The target is a winged helix-turn-helix DNA-binding protein from Comamonadaceae.

Target sequence: MTTASDDTPTEASPPKSPGQNRETILKAITDLTEHGHQASRRRITEVTGLRMTTVDDHITRLREDGLIRSLYAGLFELVDTTPDRAVSVTALPRGRFKVEVGDDVCEALTPRETLALSKLLAGVALAFGAGR

Starting minibinder: SKLRAREGYRLTLPPGQTPYEIIAFIAMIHVAIIGDEEIAEQLLEVLKKRDPKVYEEALKRYEEILAQ

The predicted pose of the binder on its target:
Amino acid sequence: MTTASDDTPTEASPPKSPGQNRETILKAITDLTEHGHQASRRRITEVTGLRMTTVDDHITRLREDGLIRSLYAGLFELVDTTPDRAVSVTALPRGRFKVEVGDDVCEALTPRETLALSKLLAGVALAFGAGR
Amino acid sequence: SKLRAREGYRLTLPPGQTPYEIIAFIAMIHVAIIGDEEIAEQLLEVLKKRDPKVYEEALKRYEEILAQ
Repeated sequence: MTTASDDTPTEASPPKSPGQNRETILKAITDLTEHGHQASRRRITEVTGLRMTTVDDHITRLREDGLIRSLYAGLFELVDTTPDRAVSVTALPRGRFKVEVGDDVCEALTPRETLALSKLLAGVALAFGAGR
Repeated sequence: SKLRAREGYRLTLPPGQTPYEIIAFIAMIHVAIIGDEEIAEQLLEVLKKRDPKVYEEALKRYEEILAQ
């Protein structure tokens, strides 16, 4: 004889606020983009489960606030507002190097690692100059 | 190319630089740290064509590094 367990979690949740819907939509755009999908109104609606009119209202506000922009024909992307950080390179003993990006430190790079990084950066810079 | 920089040498790119100022910084890494003058000069030629003001400043710094 099996004793039934009736420990079902309570599913009461507060009504969603406009701020919660806004964050849900921003997350959907981010997730779609990171997985290589287009962030259309329809797809955002499917991912979020919100009503299309709710999605439209928030998309309009997000565009007005400068947090997303329209790409083409109803596709959206996040506006990248991440501020730049200082980048520095410091020579250390025994031919090692330290690279800092803001507070993030990549300490004691070997000469080989430093050369590899430098070549990657040069390649990007030369391609930018040639193609633009 | 051979690593050139002496212990304690430091190059810093402040935030908010334009793309051509960043290219100038990469050229300085190549001349001052790596010792690859050919790549540094290729990057300077990009600057000369695309942003002559940044080029003039970068060339001055390049020549100062070589004179050391």

The structures here are predictions, and every binding outcome is inferred from them rather than measured.

The first variant makes two swaps in the binder, p.Glu7Leu and p.Arg10Thr, and scores below the start. In a loop, Leu7 keeps the contact with target Pro93 and adds Leu92. On the binder's strand, Arg10 hydrogen-bonds to target Ser88 and Thr90 and forms a salt bridge with Glu100, while the shorter Thr10 keeps only the Thr90 bond. The lost polar contacts may outweigh the added packing.

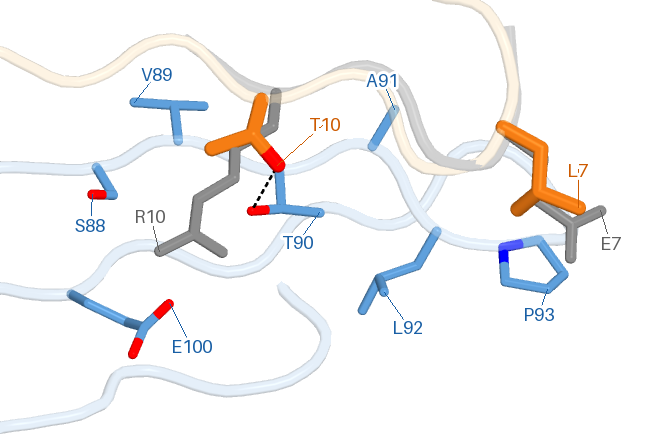
Swaps p.Arg10Thr and p.Glu7Leu near target Ser88, Thr90, Pro93 and Glu100, with old side chains gray, new ones orange and target residues blue. Throughout, dashed lines are the polar contacts of just the one model drawn; the discussion ignores those that don't recur across predictions.

Combining p.Gly8Tyr, p.Leu11Trp and p.Pro15Asp gives a large predicted loss against the start. Binder Gly8 and Leu11 originally pair backbone to backbone with target Ala91 and Val89, and loop residue Pro15 rests on target Asp84, Arg85 and Ala86. The variant cannot be placed reliably on the target. Bulky rings might disrupt the strand pairing, but no single swap can be blamed.

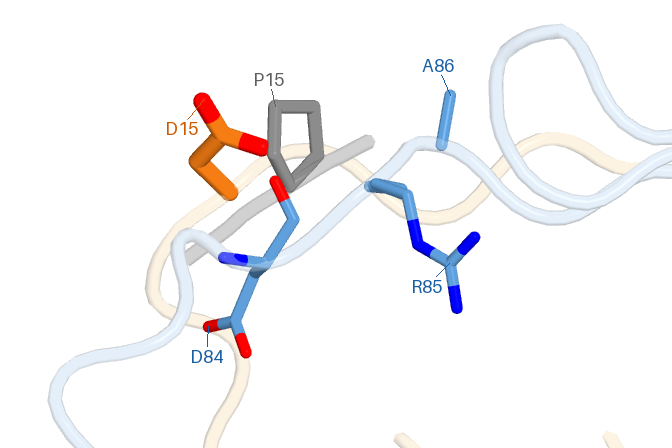
Swap p.Pro15Asp beside target Asp84, Arg85 and Ala86.

With p.Leu11Tyr and p.Gln42Leu, the binder scores far below the start. Gln42, in its second helix, only grazes target Leu126, whereas Leu11 sits within the paired strand, opposite target Val89. That makes position 11 the likelier culprit, though there is no dependable model of the new complex to check.

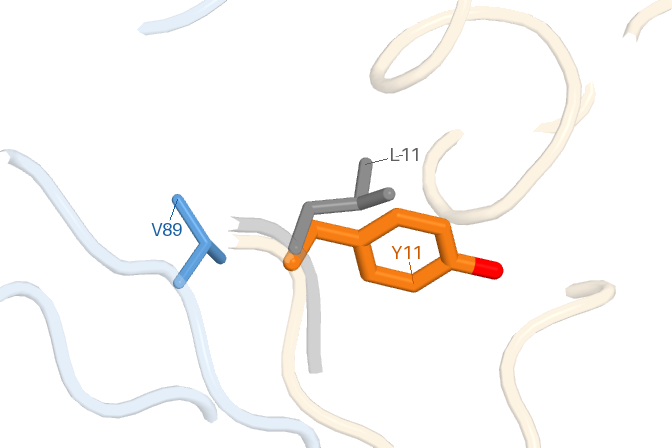
Swap p.Leu11Tyr opposite target Val89.

The trio p.Leu3Val, p.Gln17Arg and p.Ile39Met brings a predicted gain and becomes the working design. In the second helix, Ile39 hardly reaches target Ala122, but the longer, flexible Met39 lies against both Ala122 and Leu126. Binder Asp36 also gains a salt bridge to target Lys119. These additions plausibly offset the losses, which include Leu3's packing on target Phe97 and Pro111. Position 17 has no stable contact either way.

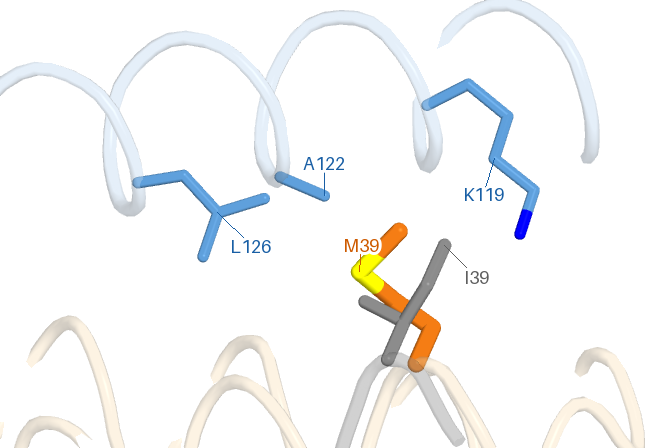
Swap p.Ile39Met with target Lys119, Ala122 and Leu126.

Next, p.Tyr9Phe with p.Thr12Ser scores about level with the working design and is not kept. Phe9 preserves the backbone bond to target Ala91, suggesting that the tyrosine hydroxyl matters little. Ser12 lacks threonine's methyl group and only brushes target Ser88, at no evident net cost.

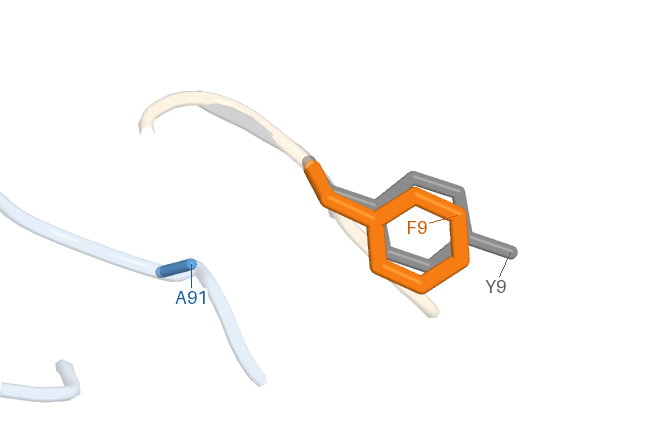
Swap p.Tyr9Phe next to target Ala91.

The calculation strongly disfavors p.Leu11Val plus p.Ile26Lys. In the working design, Ile26 of the first helix packs against target Leu121 and Ala122, a nonpolar surface where a lysine charge would probably be costly to bury. However, the residue opposite target Val89 changes too, and no trustworthy bound arrangement emerges to help separate the effects.

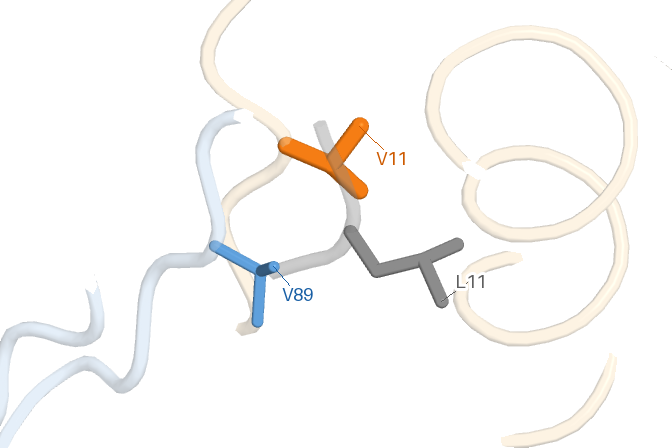
Swap p.Leu11Val across from target Val89.

A variant carrying p.Tyr9Trp and p.Arg50Val scores far below the working design. Trp9 retains the backbone bond to target Ala91. In the second helix, Arg50 hydrogen-bonds to the backbone of target Gly129, which valine's short hydrocarbon side chain cannot do. Losing that bond may explain the drop, although binder Pro19 also leaves target Phe128 and the salt bridge to target Lys119 disappears.

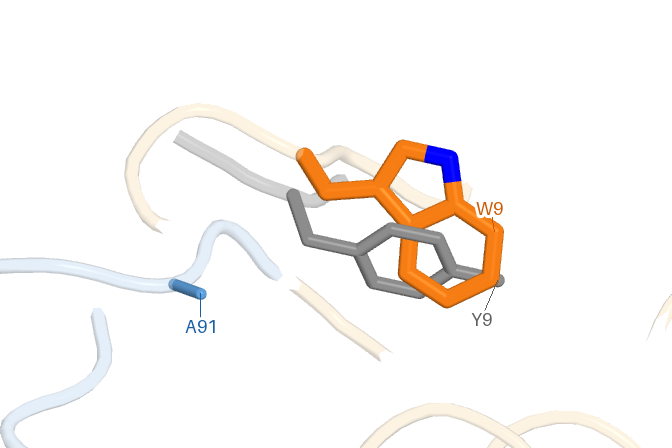
Swap p.Tyr9Trp alongside target Ala91.

On its own, p.Ile34Lys produces a large predicted loss. Ile34, in the binder's first helix, nestles against Thr114, Leu115 and Ser118 of the target helix, and Lys34 holds on to Leu115 alone. Nearby, the binder loses its salt bridge to target Lys119 and the packing of Met39 on target Leu126. This site appears to suit a branched hydrophobic side chain much better than a long charged one.

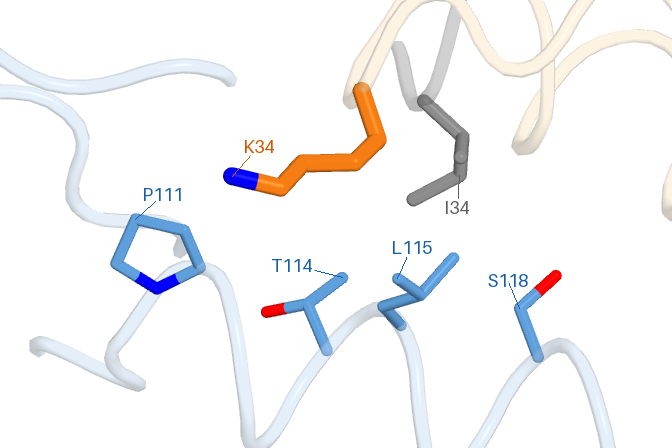
Swap p.Ile34Lys among target Pro111, Thr114, Leu115 and Ser118.

The pair p.Thr12Asn and p.Ile29Leu is favored by the calculation, so both join the working design. Asn12 sits against target Ser88 as threonine does. The clearer change is in the first helix, where Ile29 only skims target Val89 and Ser118 but Leu29 packs against both. Moving the branch point outward may improve the fit between the target's strand and helix, though neither swap is tested alone.

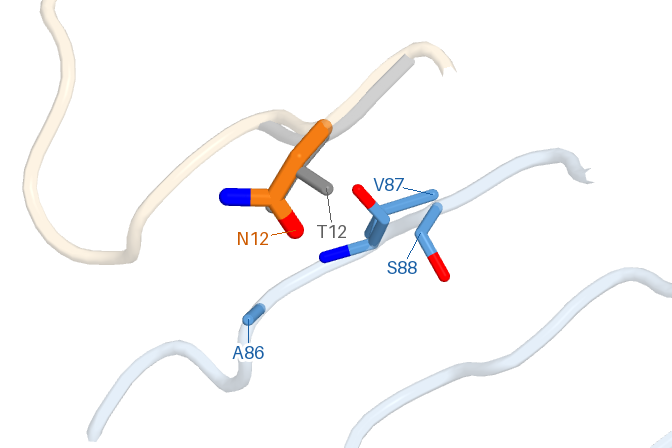
Swap p.Thr12Asn by target Ala86, Val87 and Ser88.

The single swap p.Leu43His scores below this working design. His43, in the second helix, keeps leucine's contact with target Leu126 and adds Ala122. Meanwhile, binder Met39 loses target Leu126, and binder Tyr20 loses target Phe128. A polar ring probably suits this nonpolar patch less well and may displace its neighbors.

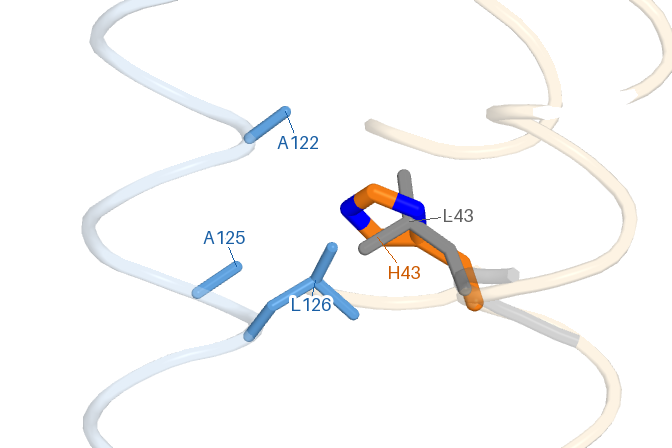
Swap p.Leu43His facing target Ala122, Ala125 and Leu126.

Introducing p.Asn12Pro and p.Phe25Tyr leads to a large predicted loss. Asn12's packing on target Ser88 and Phe25's on target Val87 both dwindle to glancing contacts. Proline lacks a backbone NH and tends to distort strands, while tyrosine adds a hydroxyl where the first helix meets a nonpolar side chain. Either could be responsible.

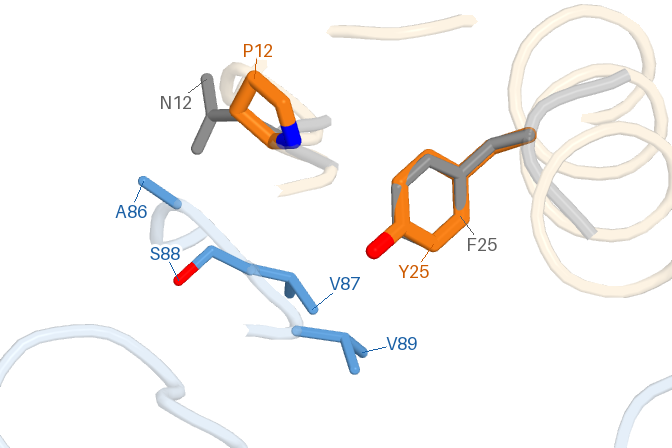
Swaps p.Asn12Pro and p.Phe25Tyr along target Ala86 through Val89.

Two loop swaps, p.Ala5Leu and p.Arg17Met, are disfavored relative to the working design. Leu5 turns a marginal contact with target Ala91 into packing, Met17 gives up arginine's faint contact with target Asp84, and binder Ile34 loses target Leu115. Removing a positive charge near an aspartate might matter, but the contacts offer no clear explanation.

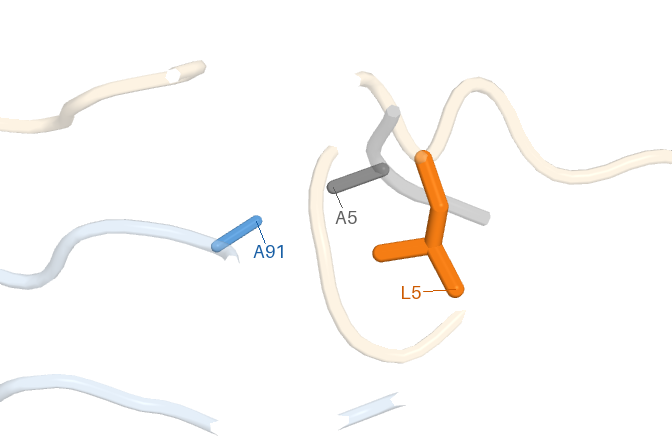
Swap p.Ala5Leu near target Ala91.

Together, p.Leu11Gln, p.Phe25Trp and p.Leu43Phe score far below the working design. The original residues meet target Val89, Val87 and Leu126, respectively, so the binder's strand and both helices are altered at once. The resulting complex is too uncertain to interpret, as with the earlier variants that replace Leu11.

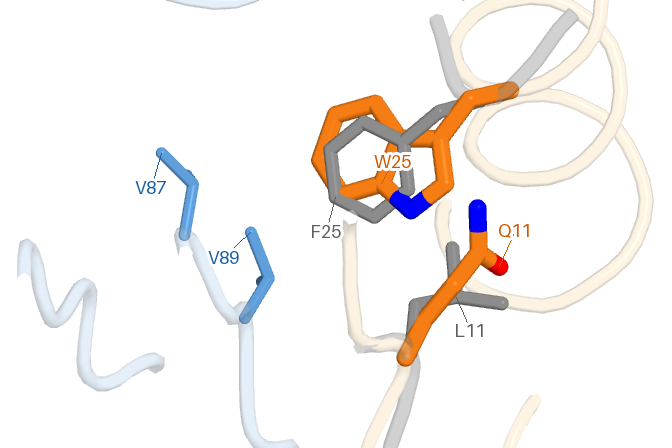
Swaps p.Leu11Gln and p.Phe25Trp with target Val87 and Val89.

By itself, p.Val3Phe yields a predicted gain and is carried forward. Val3 has no lasting contact with the target, whereas Phe3 reaches from its loop to target Phe97, Pro111 and Thr114. The larger ring seems to reclaim the hydrophobic patch that the original leucine covered. That apparently outweighs binder Ile34 losing target Thr114 and binder Val46 losing target Gly129.

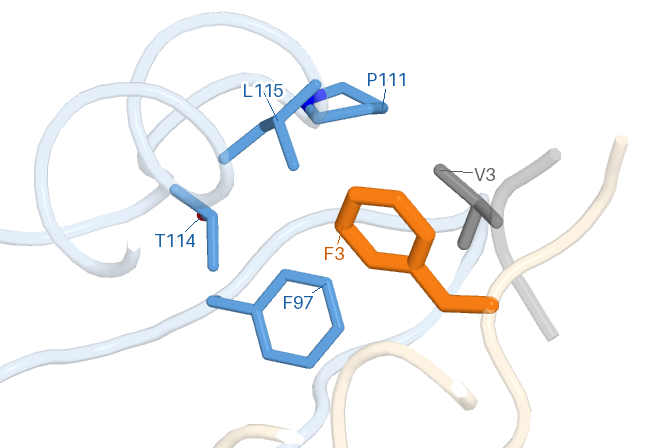
Swap p.Val3Phe beside target Phe97, Pro111, Thr114 and Leu115.

The adjacent strand swaps p.Arg10His, p.Leu11His and p.Asn12Val are strongly disfavored. His10 hydrogen-bonds to target Thr90 but lacks arginine's bond to Ser88. His11 keeps the backbone pairing with target Val89, and Val12 still meets target Ser88. Farther along, binder Leu13 stops packing on target Val87 and binder Gly16 loses its backbone bond to target Asp84, hinting that this end of the strand sits less snugly.

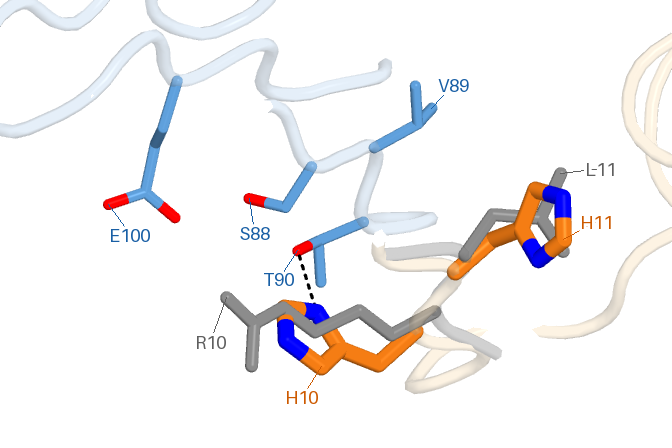
Swaps p.Arg10His and p.Leu11His near target Ser88, Val89, Thr90 and Glu100.

For p.Glu7Ile, p.Ile23Gln and p.Arg50Tyr, the result is a large predicted loss. Ile7 touches target Leu92 and Pro93, as Glu7 does in the working design. In the first helix, Gln23 keeps target Ala125 but loses Phe128, which binder Tyr20 also leaves. Tyr50 fails to replace arginine's bond to target Gly129. A looser hold on this end of the target helix is a reasonable explanation.

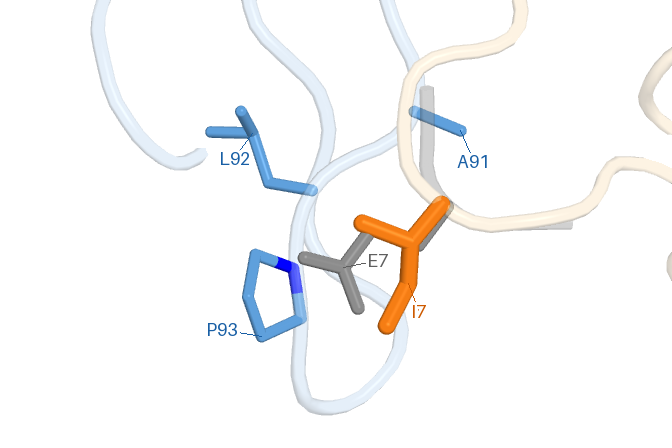
Swap p.Glu7Ile next to target Ala91, Leu92 and Pro93.

Pairing p.Tyr9Ser with p.Arg10Leu scores below the working design. Ser9 maintains the backbone bond to target Ala91. Leu10 cannot make arginine's hydrogen bond to target Ser88 and only grazes Ser88, Val89 and Thr90. The target's hydroxyl groups here may prefer a long polar partner, although removing the binder's Tyr9 ring could also contribute.

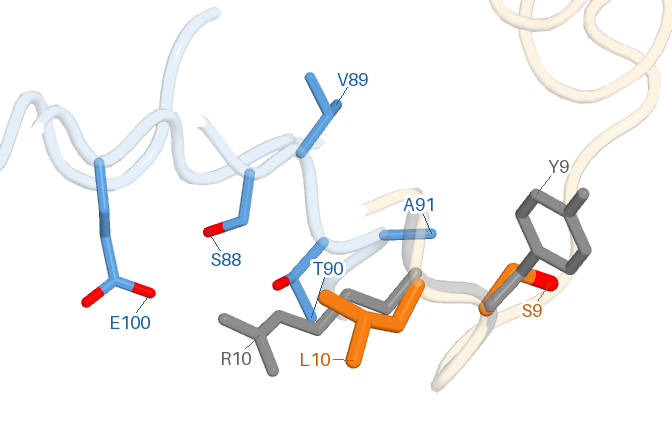
Swaps p.Arg10Leu and p.Tyr9Ser with target Ser88 through Ala91 and Glu100.

The best design overall scores far above the start and differs from it by p.Leu3Phe (by way of valine), p.Thr12Asn, p.Gln17Arg, p.Ile29Leu and p.Ile39Met.

Final sequence: SKFRAREGYRLNLPPGRTPYEIIAFIAMLHVAIIGDEEMAEQLLEVLKKRDPKVYEEALKRYEEILAQ

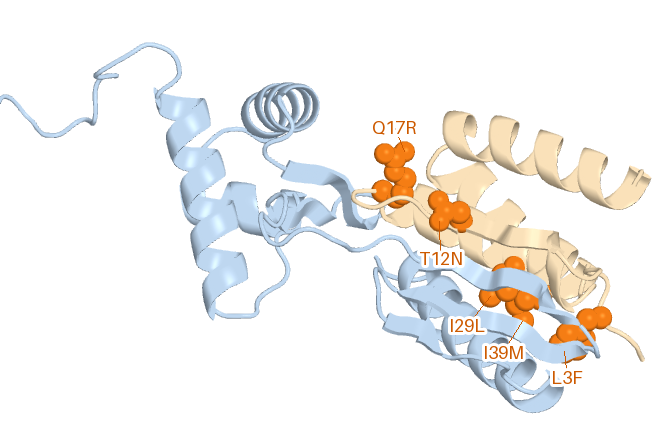
The whole final complex, with the target pale blue, the binder pale orange and side chains that differ from the start as orange spheres.

Against this target, the predictions favor a binder strand, residues 8 to 13, whose backbone pairs with target Val87, Val89 and Ala91. They favor keeping a long polar arginine at binder position 10 and leucine at 11. Every variant replacing either scores lower, though always alongside other swaps. Position 9 appears to accept tyrosine or phenylalanine, and position 12 a small polar residue.

Beside the strand, the predictions favor hydrophobic side chains with enough reach: binder Phe3 on target Phe97 and Pro111, Phe25 on target Val87, Leu29 between target Val89 and Ser118, and Met39 and Leu43 on target Leu126. Binder isoleucines 23, 26 and 34 line the target helix, with hydrogen bonds from His30 to target Ser118 and from Arg50 to target Gly129.

The clearest things to avoid, each disfavored as a lone swap, are lysine at binder position 34 and histidine at 43. Combined swaps also argue, less directly, against proline in the strand, charged or polar residues at 23 and 26, larger rings at 25, and giving up Arg50.